Fitting an antibody to an acidic, helical surface

How does an antibody hold on to a surface crowded with negative charge? The site on this target, a carrier domain-containing protein from Flavobacteriales, is mostly helical and mixes aspartate and glutamate with hydrophobic and a few basic side chains. Covering a carboxylate strips away its water, a cost that a binder must repay with hydrogen bonds or salt bridges.

The target sequence is: MENQEEVYEKVYGIIADIAECDVKDLSPDTDLSNEMGVTSLMGLEVLVELERNFEVSLDEEILIKMTTPKDIVAILNEELAN

The starting antibody Fv is: VH: EVQLEQSGAELMKPGASVKISCKATGYTSKYRLIEWIKQRPGHSLEWIGEIWPDFGTTYYNEKVKGKVTFTADASSNTAYMQLSSLTSEDSAVYYCARTGKTENYWGQGTTLTVSS VL: DIELTQSPATLSVTPGDSVSLSCRASQSVNSVLHWYQQKSHESPRLLIKYASTSMSGIPSRFSGSGSGTDFTLSINSVETEDFGVYFCQQARSFPYTFGGGTKLDIK

The two are predicted to dock like this:
């Protein structure tokens, strides 16, 4: 059972750890690149930790779709349903 | 500046268990991911796994399955690695670290000697 | 697991020489390949992240190149402080893995 609040908390924590920002500055619509300075290299770091923490397999091509935390959660929900 | 401070050297007998600690200081945010790495004398580095203390999630390298257990105390920013059923193959320097990410830092290492 | 093969195992040089250290991966790690220096009785120190990005404070004589499976660490005009062991690490896939190391010795 995927509690959406718990999914968001993990996603925020991973992003905040990698981007060295405060989870309080993150919201579902935060533009990670433009607002939090997430580079493409950091995006790959986020992807690796998402794969491990949610036990999913993610193609690198999804990096271009990972614009906001809401986008990431949507991707995760799709993968977890399979 | 993040610093990782590990517990001191251990001299143990085969079959015993040991718990190595790693305290993080200098973080301005919540407790962050911690990795563990083994280096036997004259050998390369072996990545043991990682723990996310706030989530409780762990990953263990298959090679150490059943040998190690990661725990953490998020309130004290301290991670722990327990090694069980010690053998001479467990004699090594053990590091806590953050290695596979943009930010990278290492503890000073904890030397474990297992001898009969 | 992704194996990293470093060559040569030992490299003996005189200060002032320029050298190249090789790291080859058993499968593609894209650019997620890091280079570390370890001196006697010290923790490893990260020199180059993501194949080619130098860490803050690392002398400009160190540079990295490569992607996919073949990677190179170059040291232009080796200094006495550079002697030690150099390791590569892939962090594209769990478990992360390290190469066997290249020892840089004074000739």
């Amino acid at each position: 059972m995927e509690n959406q609040e718990e999914v968001y908390e993990k996603v925020y924590g991973i992003i905040a750890d990698i981007a060295e920002c405060d989870v309080k500055d993150l919201s579902p619509d935060t533009d990670l690149s433009n607002e939090m300075g997430v580079t493409s290299l950091m995006g790959l770091e986020v992807l690796v930790e998402l794969e491990r923490n949610f036990e999913v397999s993610l193609d690198e091509e999804i990096l271009i779709k990972m614009t906001t935390p809401k986008d990431i959660v949507a991707i995760l929900n799709e993968e977890l349903a399979n | 500046e993040v610093q990782l401070e590990q517990s001191g050297a251990e001299l143990m007998k085969p079959g015993a268990s040991v718990k190595i600690s790693c305290k993080a200081t200098g973080y301005t945010s919540k407790y962050r991911l911690i990795e563990w790495i083994k280096q036997r004398p004259g050998h390369s580095l072996e990545w043991i796994g990682e723990i996310w203390p706030d989530f409780g999630t762990t990953y263990y390298n298959e090679k150490v399955k059943g040998k190690v257990t990661f725990t953490a105390d998020a309130s004290s920013n301290t991670a722990y690695m327990q090694l069980s059923s010690l053998t001479s193959e467990d004699s090594a320097v053990y590091y806590c670290a953050r290695t596979g990410k943009t930010e990278n830092y290492w503890g000073q290492g904890t030397t474990l000697t297992v001898s009969s | 697991d992704i194996e990293l093969t470093q060559s040569p195992a030992t490299l003996s040089v005189t200060p002032g020489d320029s050298v190249s250290l090789s790291c080859r991966a058993s499968q593609s790690v894209n650019s997620v390949l890091h280079w570390y220096q370890q001196k006697s009785h010290e923790s490893p120190r990260l020199l180059i992240k993501y194949a080619s990005t130098s860490m803050s404070g690392i002398p400009s004589r160190f540079s990295g190149s490569g992607s996919g499976t073949d990677f190179t660490l170059s040291i232009n005009s080796v200094e006495t402080e550079d002697f030690g062991v150099y390791f590569c690490q892939q962090a594209r896939s769990f478990p992360y893995t390290f190469g066997g190391g290249t020892k840089l010795d004074i000739k």

Residues are numbered sequentially along each chain, not by an antibody scheme. All structures and changes in binding described here are computed, and none has been checked by experiment.

1. What happens with heavy-chain p.Leu33Ile, in CDR-H1? Predicted binding is greatly reduced relative to the starting design. Leucine only grazes target Asp17 and Glu49, yet its isomer leaves the complex without a reliable pose. Such light contacts do not explain the loss, though branching nearer the backbone may disturb the antibody's own packing.

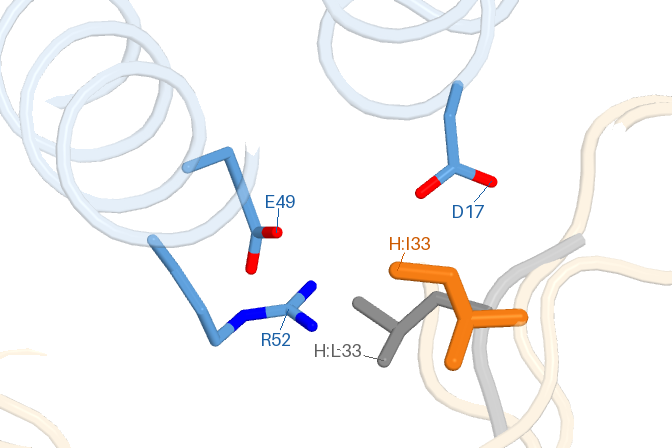
Heavy-chain p.Leu33Ile, with the old side chain in gray, the new one in orange, and target Asp17, Glu49 and Arg52 in blue. Each close-up shows one of several predicted models, with close polar atoms joined by dashes; the text follows the consensus of the predictions, so the two can differ.

2. How does light-chain p.Tyr50Arg, in CDR-L2, fare? The modelled interface deteriorates. Tyrosine lies against target Leu41 and Glu45 and hydrogen-bonds to the latter, while the arginine variant cannot be placed with confidence. Arginine could pair with a glutamate in principle, but charge apparently does not make up for the ring's fit.

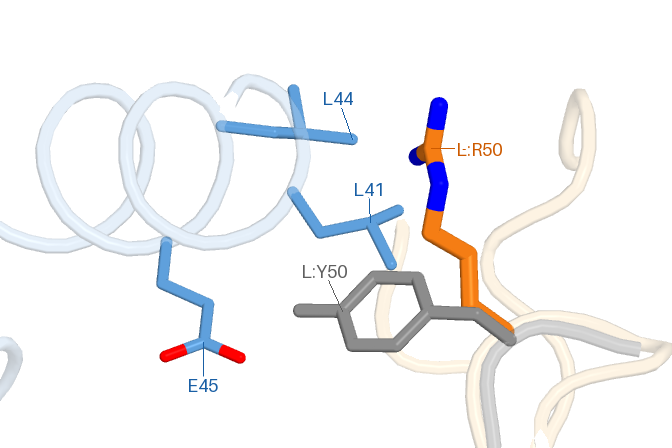
Light-chain p.Tyr50Arg, overlaid on the earlier pose, with target Leu41, Leu44 and Glu45.

3. What about the opposite exchange in CDR-H3, heavy-chain p.Arg98Tyr? Predicted binding is reduced. Arg98 forms a salt bridge with target Asp17, which neutral tyrosine cannot do, and the variant's position on the target is uncertain. The charge pair is probably what matters here.

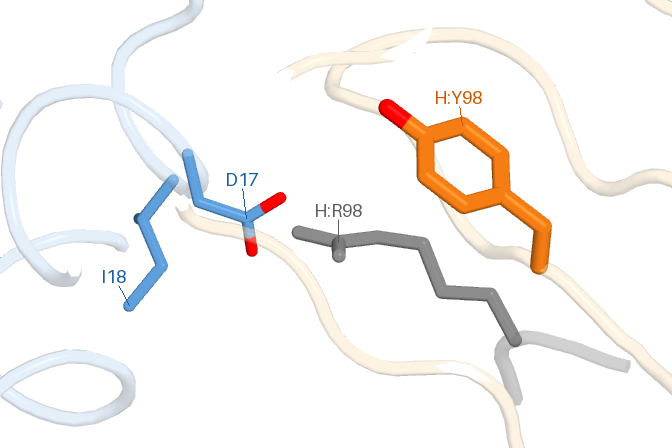
Heavy-chain p.Arg98Tyr, overlaid on the earlier pose, with target Asp17 and Ile18.

4. What follows from heavy-chain p.Trp52Leu, in CDR-H2? The modelled interface deteriorates sharply. Tryptophan rests on target Ile14, Asp17 and Glu49 and hydrogen-bonds to Glu49. With leucine, no dependable arrangement emerges, plausibly because it has neither the indole's broad face nor its donor.

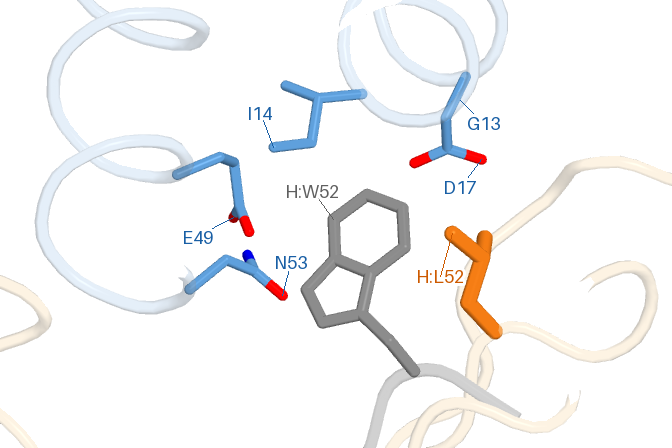
Heavy-chain p.Trp52Leu among target residues including Ile14, Asp17 and Glu49.

5. Further along CDR-H2, what does heavy-chain p.Tyr59Arg do? Predicted binding is essentially unchanged, and the substitution is not kept. Tyrosine leans on target Arg52, whereas arginine meets target Glu55 in a shifted pose. Heavy-chain Glu35 gains a salt bridge to target Arg52, and heavy-chain Trp52 trades packing against target Asp17 and Glu49 for Lys10 and Asn53. Gains and losses seem to cancel.

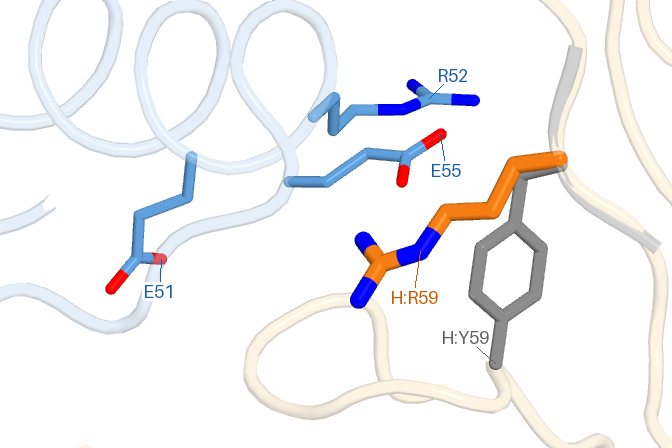
Heavy-chain p.Tyr59Arg, with the old binder overlaid on the new pose, near target Glu51, Arg52 and Glu55.

6. What if CDR-H3 acquires a side chain through heavy-chain p.Gly100Leu? Predicted binding falls steeply. Glycine just brushes target Glu45, and the leucine variant has no well-defined pose. The loop may lack room for leucine, or may need a backbone shape that glycine adopts more easily.

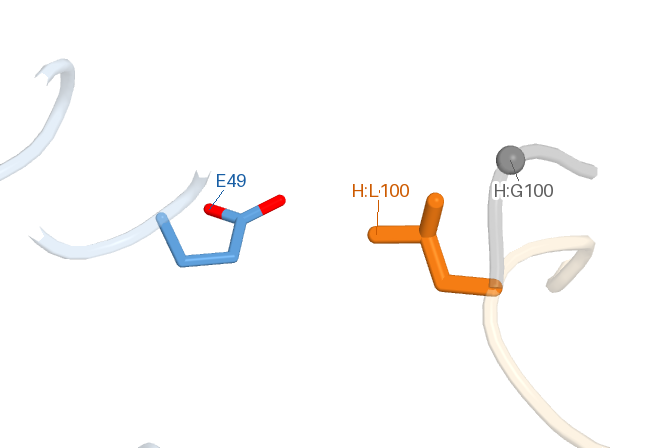
Heavy-chain p.Gly100Leu, overlaid on the earlier pose, with target Glu49.

7. Back in CDR-L2, how does light-chain p.Tyr50Ile compare? The modelled interface deteriorates severely. No trustworthy pose remains to replace tyrosine's contacts with target Leu41 and Glu45. Isoleucine is hydrophobic but neither flat nor able to offer a side-chain hydrogen bond, which may be why it costs more than arginine.

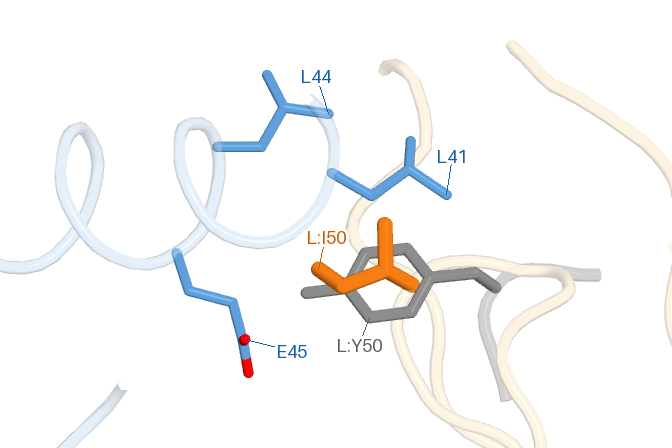
Light-chain p.Tyr50Ile beside target Leu41, Leu44 and Glu45.

8. What if CDR-H3 gives up a side chain through heavy-chain p.Asn104Gly? Predicted binding is improved, and this variant becomes the best design so far. Neither residue touches the target steadily, so the effect looks indirect, perhaps because glycine lets the loop settle differently. Heavy-chain Thr102 gains packing and a backbone hydrogen bond with target Glu20, and light-chain Asn30 reaches target Leu44. In exchange, heavy-chain Lys101 loses its packing against target Glu45 and Glu49 and its salt bridge to Glu49.

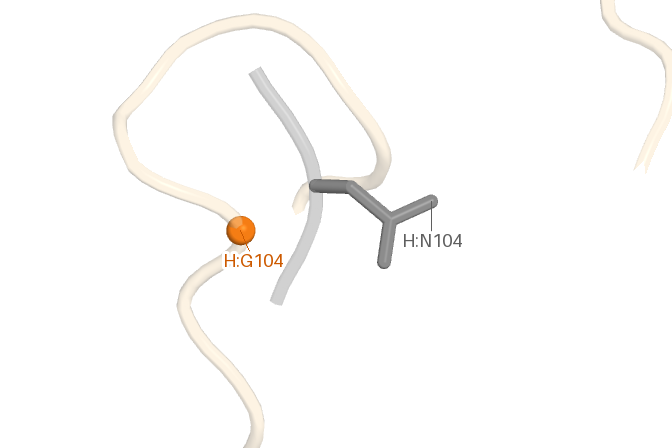
Heavy-chain p.Asn104Gly, with no target residue close enough to draw.

9. With heavy-chain Gly104 carried forward, what comes of heavy-chain p.Leu33Tyr, in CDR-H1? A large reduction in predicted binding follows. Leucine's faint contact with target Asp17 and Glu49 gives way to an unresolved pose. Since both an isomer and a larger aromatic residue do poorly, leucine's particular shape may support the surrounding loops.

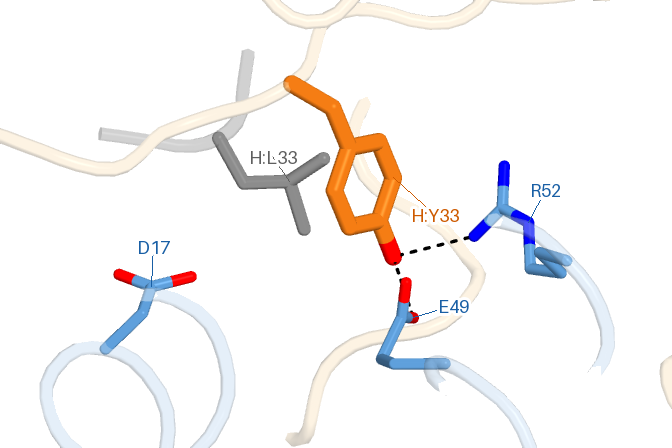
Heavy-chain p.Leu33Tyr near target Asp17, Glu49 and Arg52.

10. What is the effect of light-chain p.Thr53Glu, in CDR-L2? The modelled interface improves greatly, making this the best design so far. Neither threonine nor glutamate has a lasting contact with the target. Elsewhere, heavy-chain Trp52 gains packing against target Gly13, while heavy-chain Lys101 hydrogen-bonds to the backbone of target Asp17 and packs against target Glu20, where heavy-chain Thr102 loses its packing. The loops may be seated better, but the contacts do not show why an added acid helps against an acidic site.

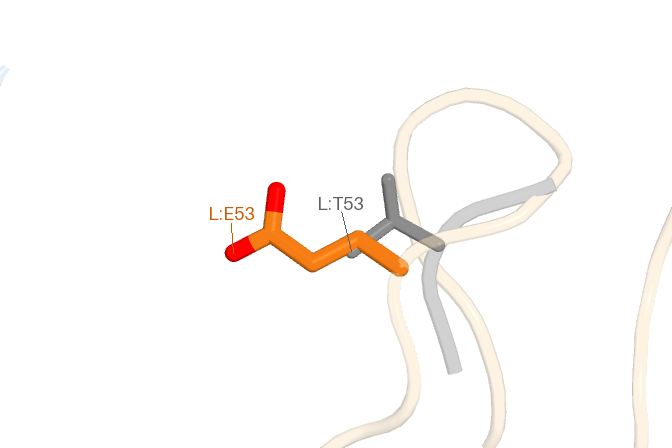
Light-chain p.Thr53Glu, with no target residue near enough to be shown.

11. Now that light-chain Glu53 is kept too, what does a charge reversal in CDR-H2, heavy-chain p.Glu50Lys, bring? Predicted binding is reduced. Glu50 sits close to the like charge of target Glu49, and lysine does turn that encounter into a salt bridge. However, heavy-chain Lys101 loses its salt bridge and hydrogen bond to target Asp17 and pairs with target Glu45, while light-chain Val32 leaves target Leu44. These rearrangements seem to outweigh both the local repair and a new backbone hydrogen bond between heavy-chain Glu103 and target Glu20.

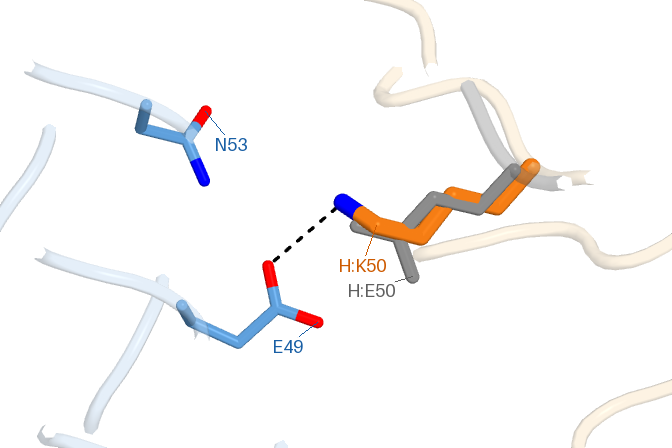
Heavy-chain p.Glu50Lys beside target Glu49 and Asn53.

12. How does CDR-H2 respond to the extra hydroxyl of heavy-chain p.Phe55Tyr? The modelled interface deteriorates drastically. Phenylalanine lies along a target helix at Glu9, Lys10 and Gly13, where glycine's lack of a side chain lets a ring come close. The tyrosine variant finds no convincing placement, suggesting that the hydroxyl is crowded or buried without a partner.

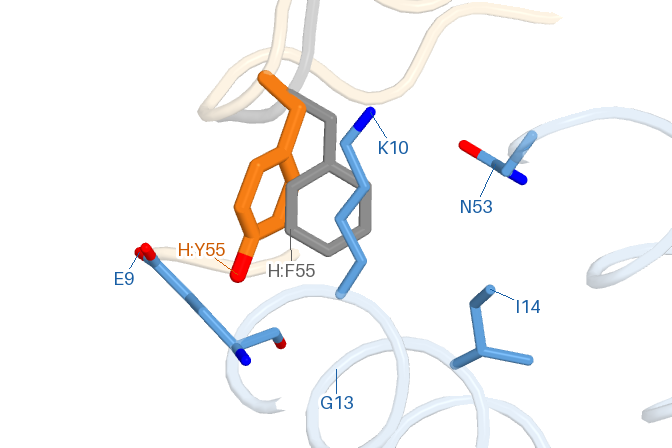
Heavy-chain p.Phe55Tyr, overlaid on the earlier pose, with target residues including Glu9, Lys10 and Gly13.

13. And heavy-chain p.Tyr31Ile, in CDR-H1? Predicted binding is much reduced. In the best design so far, Tyr31 covers target Gly13 and Val23, but with isoleucine the pose is in doubt. A shorter, branched side chain probably cannot span that patch.

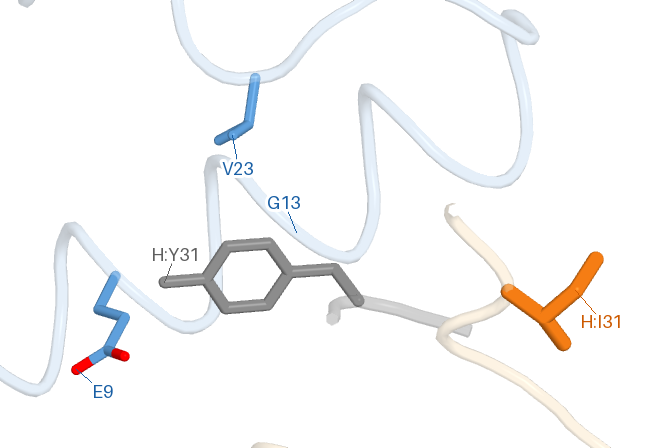
Heavy-chain p.Tyr31Ile, overlaid on the earlier pose, with target Glu9, Gly13 and Val23.

14. What happens when light-chain p.Tyr50His puts a different ring in CDR-L2? The modelled interface deteriorates. Tyrosine by now touches target Met42 as well as Leu41 and Glu45. Histidine keeps the latter two and the hydrogen bond to Glu45, but misses Met42. Heavy-chain Lys101 also loses its salt bridge to target Asp17, and heavy-chain Thr102 its hydrogen bond to target Glu20. The smaller ring appears to do only part of tyrosine's job.

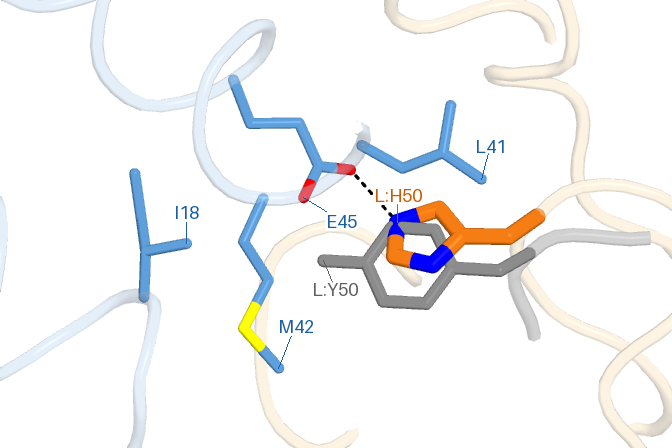
Light-chain p.Tyr50His with target Ile18, Leu41, Met42 and Glu45.

15. Where does heavy-chain p.Phe55Asp, in CDR-H2, lead? Predicted binding drops heavily. The ring that covers target Glu9, Lys10 and Gly13 is gone, and no reliable complex is found. Aspartate might pair with that lysine, but it offers little packing surface and brings negative charge toward the glutamate. Together with the tyrosine result, this suggests a preference for a wholly nonpolar ring.

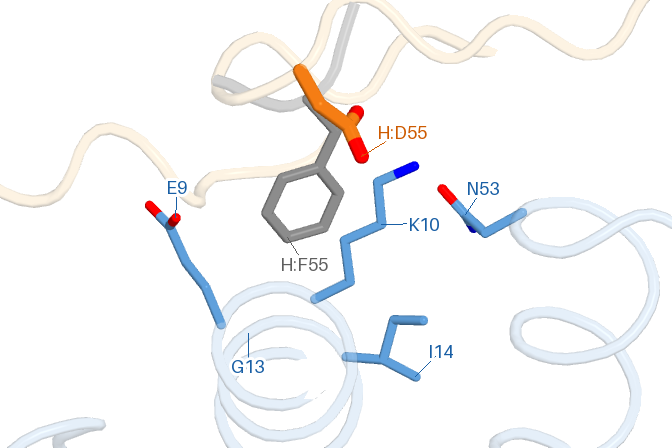
Heavy-chain p.Phe55Asp, overlaid on the earlier pose, with target residues including Glu9, Lys10 and Gly13.

16. How does an amide in CDR-L2, light-chain p.Tyr50Gln, perform? The modelled interface deteriorates greatly. Glutamine touches target Leu41 and hydrogen-bonds to its backbone, but gives up tyrosine's contacts with Met42 and Glu45. Heavy-chain Trp52 leaves target Gly13, and heavy-chain Thr57 and Lys101 lose hydrogen bonds to target Asn53 and Asp17, respectively. Light-chain Arg92 gains a salt bridge to target Glu51, but heavy-chain Glu103 nears the like charge of target Glu20. Arginine and histidine cost less than isoleucine and glutamine, so this position may favor a broad, flat group able to donate to target Glu45.

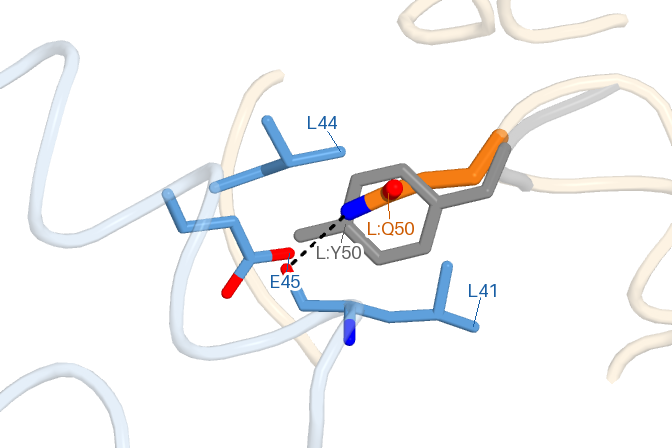
Light-chain p.Tyr50Gln, with the old binder overlaid on the new pose, near target Leu41, Leu44 and Glu45.

17. What results from heavy-chain p.Trp52His, in CDR-H2? Predicted binding is strongly reduced. Tryptophan spans target Gly13, Ile14, Asp17 and Glu49, whereas the histidine variant has no clear pose. Histidine could in principle supply the hydrogen bond to Glu49, so this result and leucine's both point to the size of the indole.

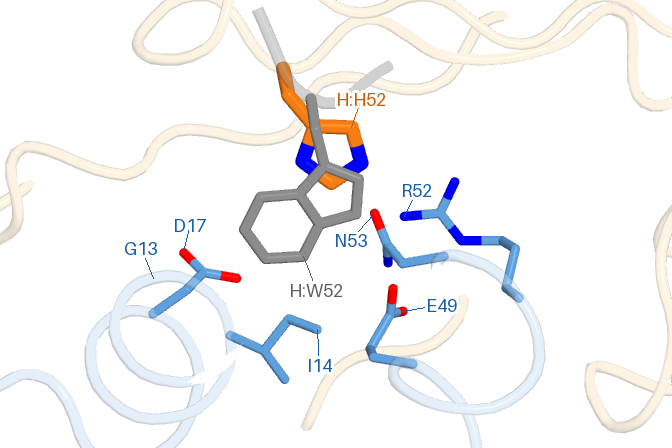
Heavy-chain p.Trp52His among target residues including Gly13, Ile14, Asp17 and Glu49.

The best design overall is heavy-chain p.Asn104Gly/light-chain p.Thr53Glu. Its interface is modelled with confidence, and its predicted binding is greatly improved over the start.

Its sequence is: VH: EVQLEQSGAELMKPGASVKISCKATGYTSKYRLIEWIKQRPGHSLEWIGEIWPDFGTTYYNEKVKGKVTFTADASSNTAYMQLSSLTSEDSAVYYCARTGKTEGYWGQGTTLTVSS VL: DIELTQSPATLSVTPGDSVSLSCRASQSVNSVLHWYQQKSHESPRLLIKYASESMSGIPSRFSGSGSGTDFTLSINSVETEDFGVYFCQQARSFPYTFGGGTKLDIK

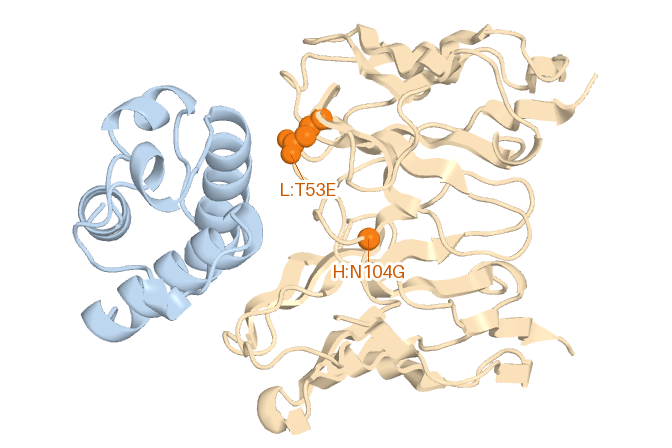
The whole final complex, with the target in pale blue, the binder in pale orange and the side chains that differ from the start as orange spheres.

So what does this target want from a binder? The predictions favor aromatic side chains against its helices: heavy-chain Trp52 across target Gly13, Ile14, Asp17 and Glu49, the nonpolar ring of heavy-chain Phe55 over Glu9, Lys10 and Gly13, and heavy-chain Tyr31 on Gly13 and Val23. Light-chain Tyr50 similarly covers target Leu41 and Met42 while hydrogen-bonding to Glu45.

They also favor positive charge in specific places, notably heavy-chain Arg98 and Lys101 at target Asp17. Light-chain Lys49 and Arg92 pair with target Glu20 and Glu60, respectively, though no variant tests them. Away from direct contact, the predictions prefer glycine at heavy-chain position 104 and glutamate at light-chain position 53. They argue against shrinking the key rings, adding polarity to heavy-chain Phe55, reshaping heavy-chain Leu33 or enlarging heavy-chain Gly100. Acidic as this site is, none of the added positive charges improves predicted binding.